Interviewer: The target is dihydrodipicolinate reductase from Rhodobacterales.

Target sequence: MMWRSFLIGLLFLATPLQAQSVKLQAHEIEVLLTGNTAVGAWDGAAYRQYFEADGTTIYAQEGARSALGQWRVDAGKDEYQSLWTGDAVWEGWYVMEWDGDFFWVSKTTPPTPFEIVEGQSLVAE

Starting nanobody: QVQLVESGGGMVQPGGSLRLSCAASGFTIILYGMSWVRRAPGKGPEWVSDISAILATTYYADSVKGRFTISRDNAKNTLYLQMNSLKPEDTALYYCVKKGGSFADPFDSWGQGTQVTVSS

This is the structural model for those sequences.
């Protein structure tokens, strides 16, 4: 009986999200990021990144110099984009939300979780 | 500081309706997932419903599907639970919960709860 119930429960969970989109639209990315700080990790190194309303972004990683750059949202692609000082090419990322969590998504990286802290919070307390 | 204040509970007969409200302060509710969780007398906490952050995707426990509706008013920073066709089994203390951004602790902050009592 328990195995039958497990299979029935798995069937309900296996229903594809009924085609629900998990990707944020451009204006939703702007609401999420503008004036706020993303907190996460890349390759195990914790970071904080602040998104100024004027298109400035500041990336801080523990034990490293802060990086300064520009950010924007491309409405045609529903894509977050950044250009770091000294670089020539804008990098693009989709933002996804799943079960209340947010993820950076690109063609070359696995979905990478991050959190939002309201306001500018470049130093962990 | 994060504060969650639930209201709208009370006594109601079986088949009745109530609408719970949760006034949030200290954070912007559309940036986080929000949940309703209930605790019946003598039982542990039971998840009732979620609404996701920006996308506002809703989820329900099987025991309440079709009877309960989670929603929010972003301008008022307020979460709601519309409860219809109430049953004695729905009697519980209902908590509004802010979900954390951490994958290790999905339930960050709780209100003090509002009592719902369904009896004839």
């Amino acid at each position: 009986m328990m195995w039958r119930s497990f299979l029935i429960g798995l069937l309900f969970l296996a229903t594809p999200l009924q085609a629900q989109s998990v990707k944020l639209q451009a204006h939703e990315i702007e609401v999420l990021l503008t004036g706020n700080t993303a907190v996460g990790a890349w390759d195990g190194a914790a970071y904080r990144q602040y998104f100024e309303a004027d298109g400035t972004t500041i990336y801080a990683q523990e034990g490293a110099r802060s990086a300064l750059g520009q950010w924007r949202v491309d409405a045609g692609k529903d894509e977050y984009q950044s250009l770091w000082t000294g670089d020539a090419v804008w990098e693009g990322w989709y933002v996804m939300e799943w079960d209340g969590d947010f993820f950076w998504v690109s063609k070359t990286t696995p979905p990478t979780p991050f959190e939002i802290v309201e306001g500018q919070s470049l130093v962990a307390e | 500081q994060v504060q969650l204040v639930e209201s709208g509970g009370g006594m109601v007969q079986p088949g009745g309706s109530l609408r719970l409200s949760c006034a949030a302060s200290g954070f912007t509710i559309i940036l986080y997932g929000m949940s309703w969780v209930r605790r019946a007398p003598g039982k542990g906490p039971e998840w009732v419903s979620d609404i996701s952050a920006i996308l506002a995707t809703t989820y329900y426990a099987d025991s309440v599907k079709g009877r309960f509706t989670i929603s929010r008013d972003n301008a008022k920073n307020t979460l709601y639970l519309q409860m219809n066709s109430l049953k004695p089994e729905d009697t519980a203390l209902y908590y509004c919960v802010k979900k954390g951004g951490s994958f290790a602790d999905p339930f960050d902050s709780w209100g003090q709860g509002t009592q719902v009592t369904v009896s004839s």

Designer: All structures and binding effects here are computed predictions, not experimental measurements.

Interviewer: Numbering sequentially along each chain, binder A53 in CDR2 rests against target F102 and makes a backbone hydrogen bond to target E97. Which direction does binding move with A53I?

Designer: Downward, by prediction, so the starting design remains the current lead. The mutant has no reliable bound arrangement. Branched isoleucine probably needs more room than this spot offers.

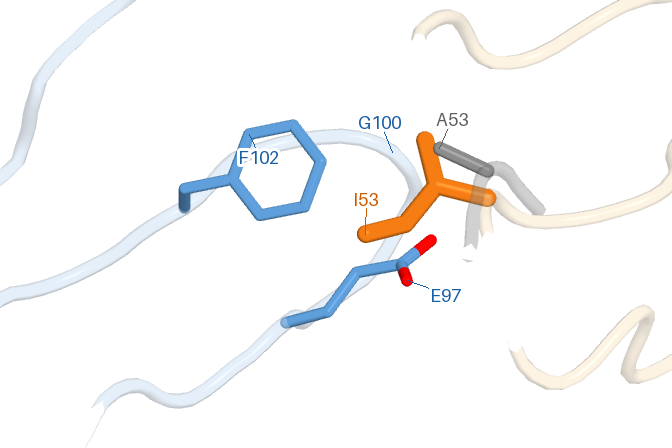
A53I overlaid on the earlier pose near target E97 and F102, with the old side chain gray, the new one orange and target residues blue. In every panel, a dashed line is a polar contact in that particular model; the discussion ignores those that don't recur across predictions.

Interviewer: Binder G101 in CDR3 only grazes target D101 and E115. Would G101R be preferred over the current lead?

Designer: No, neither is predicted to bind better, so glycine stays. Arginine forms a salt bridge with target E115 and touches target V117, but other contacts change, and binder S52 loses its hydrogen bond to target E97. Gains and losses may cancel.

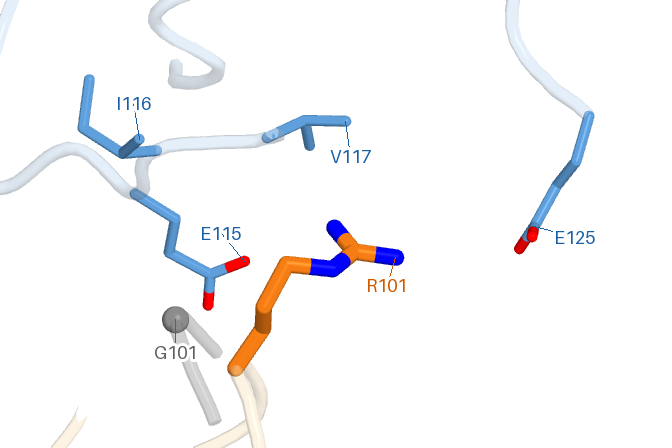
G101R beside target E115 and V117.

Interviewer: Binder S102 in CDR3 hydrogen-bonds through its backbone to target E115. Would you expect S102V to help?

Designer: Yes, it should help, and it becomes the current lead. Valine keeps that bond, adds a backbone bond to target D101, and nestles against target D101 and P113. Binder F103 also gains contact with target F114. Valine's preference for an extended backbone may suit pairing with this target strand.

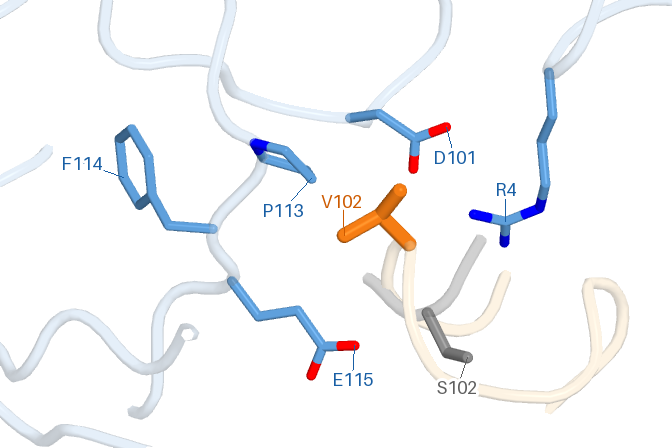
S102V among target D101, P113, F114 and E115.

Interviewer: Back to binder A53, against target E97 and F102. Claim: A53R makes a better binder than the current lead. Agree or disagree?

Designer: Disagree; predicted binding is far worse, and no convincing complex emerges. Arginine might seem suited to the acidic neighbours, but its result and isoleucine's both suggest a shortage of space.

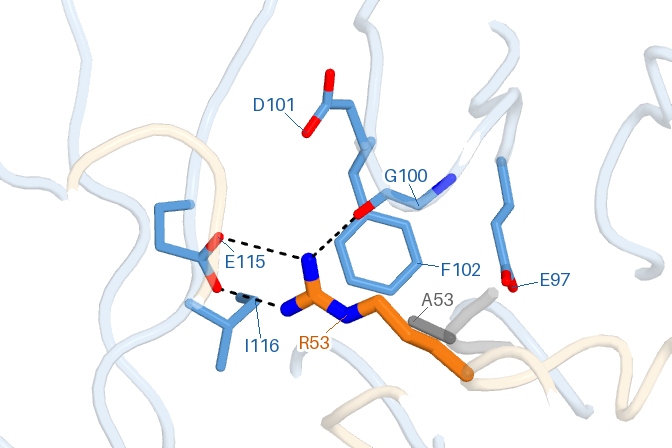
A53R near target E97, D101 and F102.

Interviewer: Binder V102 lies against target D101 and P113, with backbone bonds to target D101 and E115. Is complex formation favoured or disfavoured by V102D?

Designer: Strongly disfavoured in the prediction, with no dependable placement of the binder. Aspartate brings negative charge between two acidic target residues, so repulsion is a likely cause.

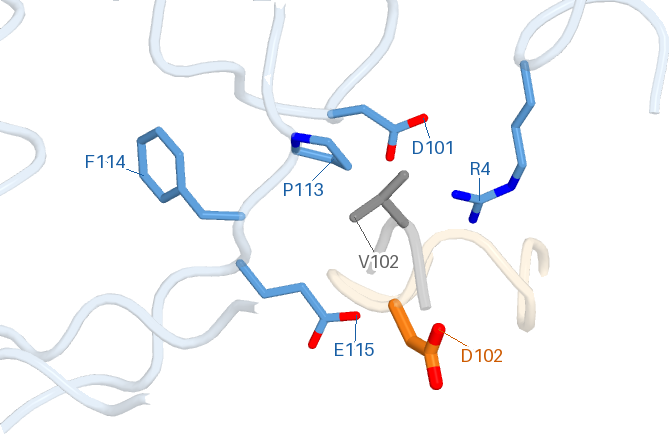
V102D overlaid on the earlier pose near target D101, P113 and E115.

Interviewer: In CDR3, binder G101 brushes target D101 and E115, and binder A104 brushes that same glutamate. Which way does binding move with G101Y plus A104K?

Designer: Downward, as modelled. Tyrosine contacts target D101, F102 and E115, and lysine makes a salt bridge to target E115. However, binder V102 loses its backbone bond to target E115 and its contact with target P113, while binder F103 leaves target G40. The new contacts may unseat the loop, though neither swap can be blamed alone.

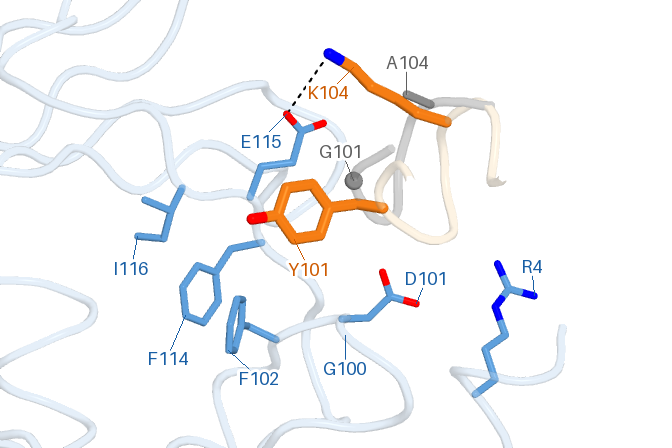
G101Y and A104K with target D101, F102 and E115.

Interviewer: Binder F103 in CDR3 covers target G40, P113, F114 and E115, with a backbone bond to the last. Would F103E be preferred over the current lead?

Designer: No, the lead is predicted to bind far better. The mutant's position on the target is uncertain. Glutamate probably sacrifices the ring's broad packing while adding negative charge near target E115.

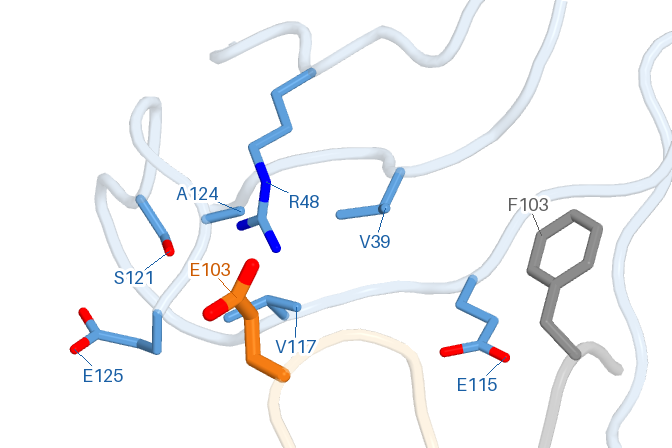
F103E overlaid on the earlier pose near target V39, R48 and E115.

Interviewer: Binder T28 in CDR1 hydrogen-bonds to target E118. Binder S52 in CDR2 hydrogen-bonds to target E97 and touches target D99. Would you expect T28R with S52D to help?

Designer: No, the pair is expected to hinder engagement severely, and it yields no trustworthy complex. Aspartate beside two target acids is a plausible cause, but so is losing threonine's hydroxyl, and the effects cannot be separated.

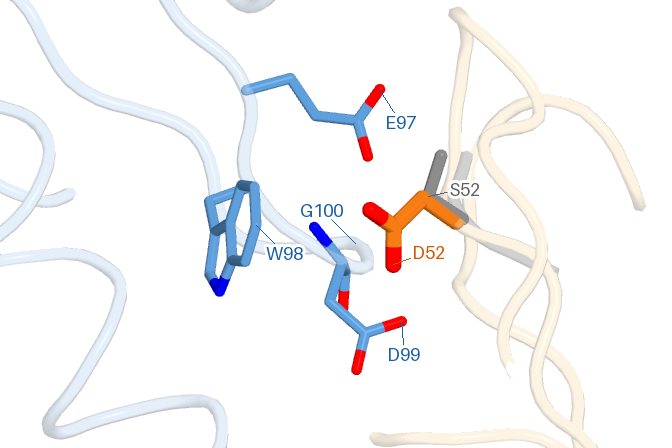
S52D overlaid on the earlier pose near target E97 and D99.

Interviewer: Binder F103 meets target E115 through both packing and a backbone bond. Claim: F103P improves on the current lead. Agree or disagree?

Designer: Disagree; computed binding is far worse, with no well-defined docking. Proline removes the aromatic ring, lacks a backbone NH and restricts the loop's shape, and any of these could matter.

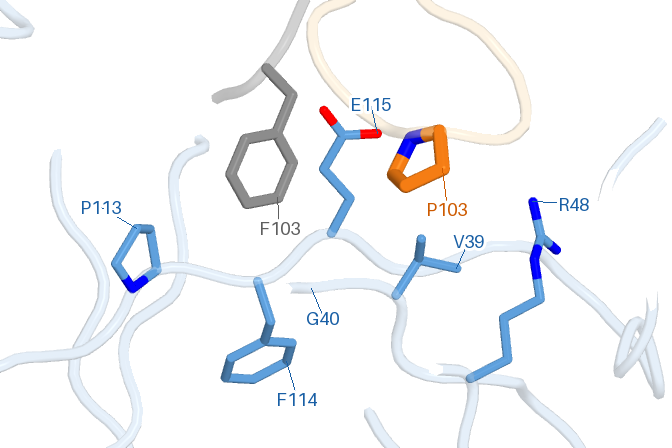
F103P overlaid on the earlier pose near target G40, P113, F114 and E115.

Interviewer: Binder F27 in CDR1 skims target E118, while binder V102 engages target D101, P113 and E115. Is complex formation favoured or disfavoured by F27Y with V102D?

Designer: Heavily disfavoured, the prediction says, and the contacts are unresolved. V102D alone is similarly damaging, so this tells us little about the tyrosine.

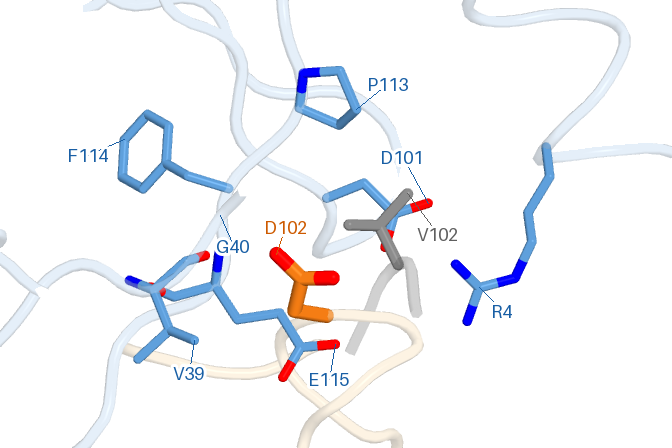
V102D from the double mutant, overlaid on the earlier pose near target D101, P113 and E115.

Interviewer: Binder I54 in CDR2 sits among target L24, E28, L32 and F102, and binder F103 lies along target P113 to E115. Where does binding go with I54L plus F103P?

Designer: Sharply downward, by prediction, leaving no credible bound structure. The proline could explain that by itself, so whether leucine fits the largely hydrophobic patch remains open.

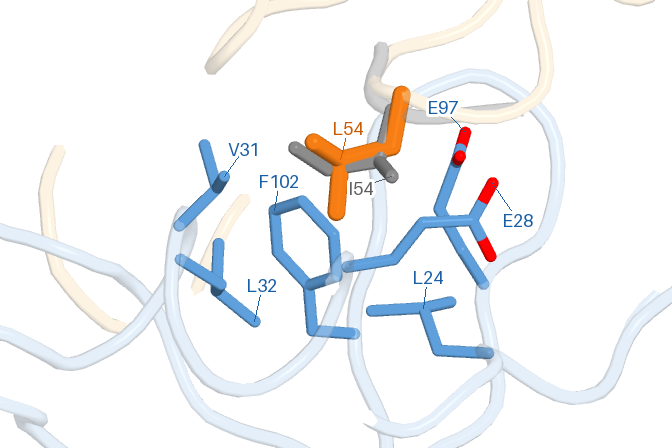
I54L overlaid on the earlier pose among target L24, E28, L32 and F102.

Interviewer: Binder L31 in CDR1 leans on target L32 and E118, and binder P106 in CDR3 just reaches target R4. Would L31N with P106F be preferred over the current lead?

Designer: No, the lead's modelled binding is far better. The mutant cannot be placed with any certainty. Asparagine may give up useful nonpolar contact, or removing proline may loosen CDR3; the pair doesn't reveal which.

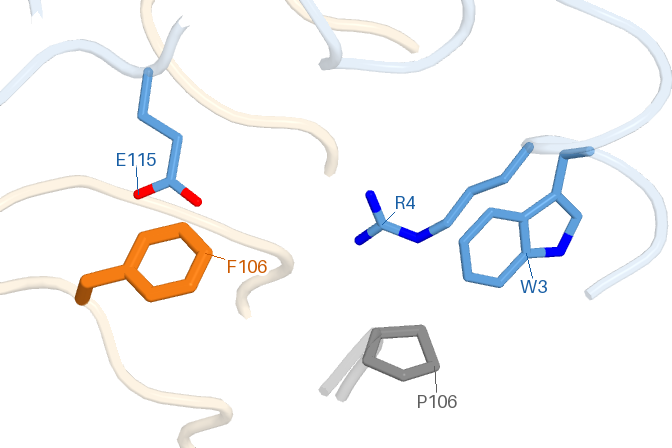
P106F overlaid on the earlier pose near target W3 and R4.

Interviewer: Binder A104 has only glancing contact with target E115. Would you expect A104V to help?

Designer: Yes, it should, and it joins S102V in the current lead. The new valine packs against target V39 and V117 and makes a backbone bond to target E115. Binder F103 also reaches target V39, although binder V102 lets go of target D101 and P113. Covering the target's two valines with a compact hydrophobic group seems worth that trade.

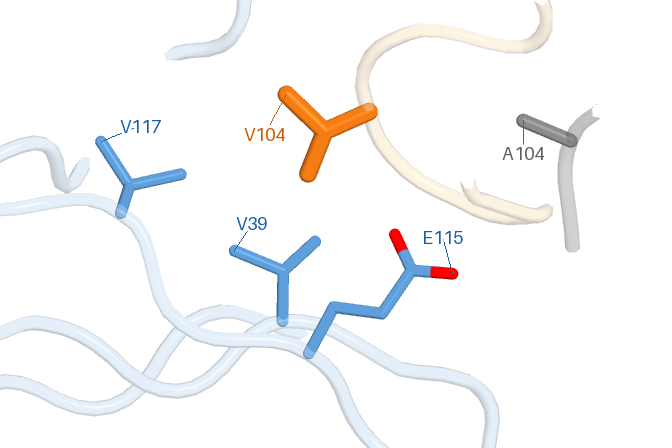
A104V near target V39, E115 and V117, with the old binder overlaid on the new pose.

Interviewer: Binder F103 now touches target V39 as well as G40 and P113 to E115. Claim: in this setting, F103P gives a better binder. Agree or disagree?

Designer: Disagree; it is again predicted to be far worse, with no clear binding mode. The neighbouring valine apparently cannot make up for what proline removes.

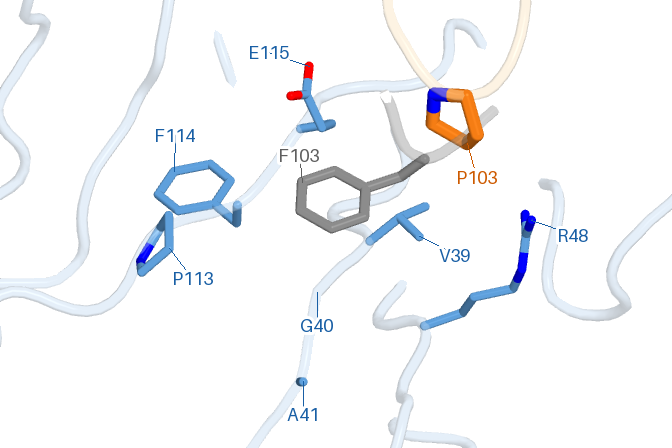
F103P with target V39, G40, P113 and E115.

Interviewer: Take that same binder F103, with its packing and its backbone bond to target E115. Is complex formation favoured or disfavoured by F103N?

Designer: Strongly disfavoured, as computed. Asparagine hardly reaches target E115, and binder V104 loses its backbone bond there along with its packing on target V39 and V117. Since asparagine retains a backbone NH, the ring itself seems important, probably for seating its neighbour too.

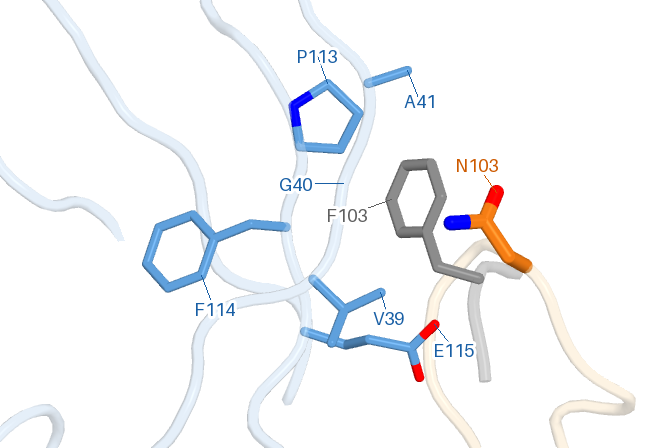
F103N with target V39, P113, F114 and E115.

Interviewer: Binder D108 in CDR3 has no consistent contact with the target. Which direction does binding move with D108E?

Designer: Nowhere; predicted binding stays about flat, so aspartate stays. The binder shifts, glutamate touches target M1, and binder K99 switches its salt bridge from target D99 to D101. This looks like an exchange of comparable contacts.

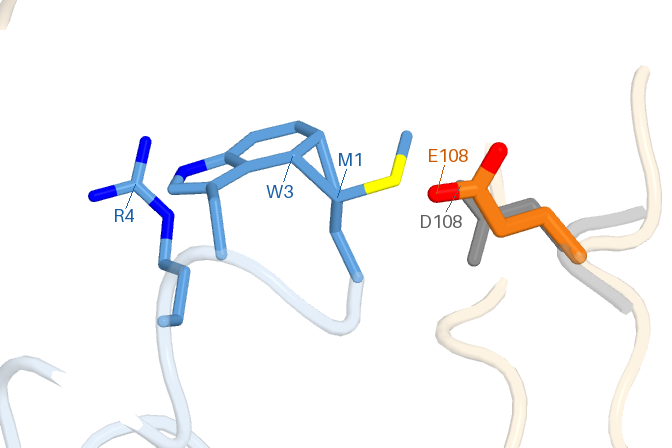
D108E near target M1, W3 and R4.

Interviewer: In CDR1, binder Y32 hydrogen-bonds to the backbone of target I116, and binder G33 lightly touches target G100. Would Y32R with G33A be preferred over the current lead?

Designer: Yes, it is predicted to bind better, and both swaps carry forward. Alanine settles against target D99, while arginine only skims target E115 and binder L31 loses contact with target L32. The methyl may fill a gap, and positive charge may suit the acidic surroundings, but the contacts don't fully explain the gain or single out either swap.

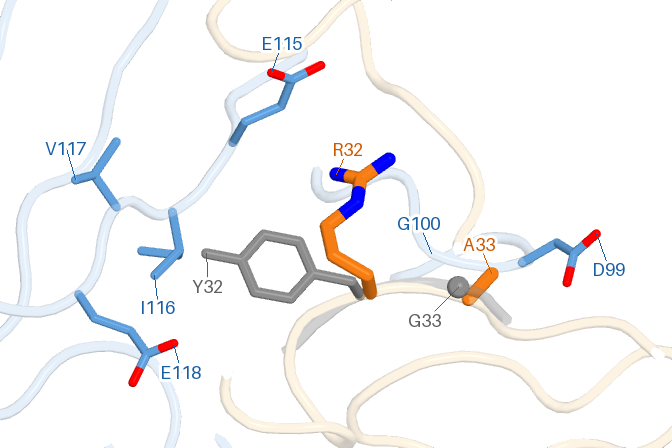
Y32R and G33A near target D99, G100, E115 and I116.

Interviewer: Binder F27 still makes marginal contact with target E118. Would you expect F27H to help?

Designer: No, it is expected to hinder engagement, so phenylalanine stays. Histidine's contact is just as faint. Binder R32 gains a salt bridge with target D101, and binder S52 loses contact with target D99. That hardly explains the drop; perhaps phenylalanine better supports CDR1's shape.

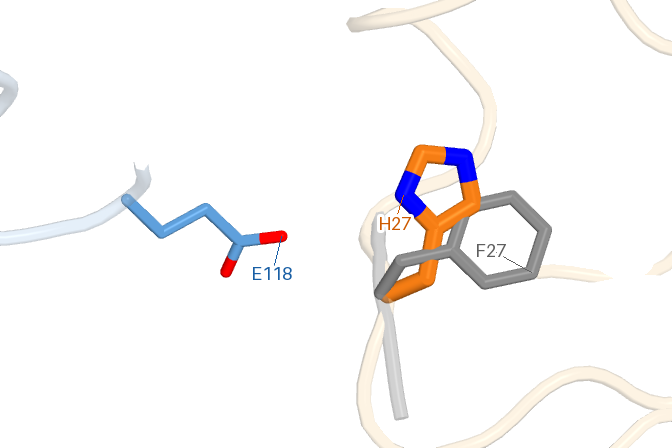
F27H beside target E118.

Interviewer: Which design comes out best overall?

Designer: The one carrying Y32R, G33A, S102V and A104V. It is predicted to bind far better than the start, with a confidently modelled interface.

Its sequence: QVQLVESGGGMVQPGGSLRLSCAASGFTIILRAMSWVRRAPGKGPEWVSDISAILATTYYADSVKGRFTISRDNAKNTLYLQMNSLKPEDTALYYCVKKGGVFVDPFDSWGQGTQVTVSS

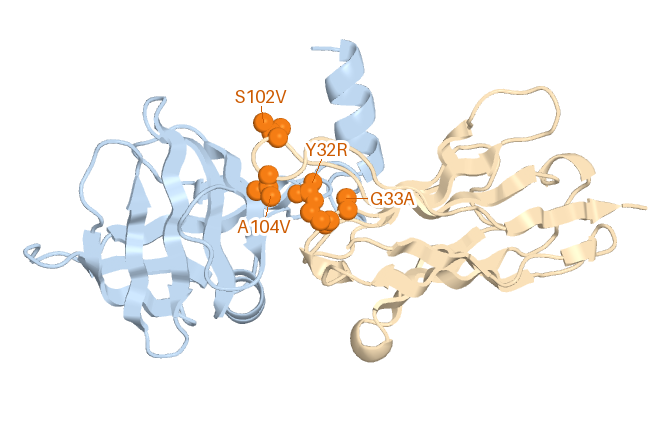
The final complex, with the target pale blue, the binder pale orange and side chains that differ from the start as orange spheres.

Interviewer: What does this target want from a binder?

Designer: The predictions favour a hydrophobic CDR3 stretch whose backbone hydrogen-bonds to target E115. That means compact valines at binder positions 102 and 104 flanking phenylalanine at 103, together covering target V39, G40, P113, F114 and V117. Every replacement tried for that ring is very costly.

In CDR2, binder residues 52 to 55 all hydrogen-bond to target E97. Small alanine is favoured at 53, while binder I54 and L55 cover the nonpolar patch around target L24. In CDR1, binder R32 and A33 are favoured as a pair, and phenylalanine over histidine at 27. Binder T28 bonds to target E118 and binder K99 pairs with target D99, though no mutant isolates their worth.

The predictions argue against bulk at binder position 53 and acidic side chains at 102 or 103, and possibly at 52. Although this target surface is acidic, an added salt bridge does not ensure better predicted binding. Snug packing that preserves the backbone bonds to target E97 and E115 appears to matter more.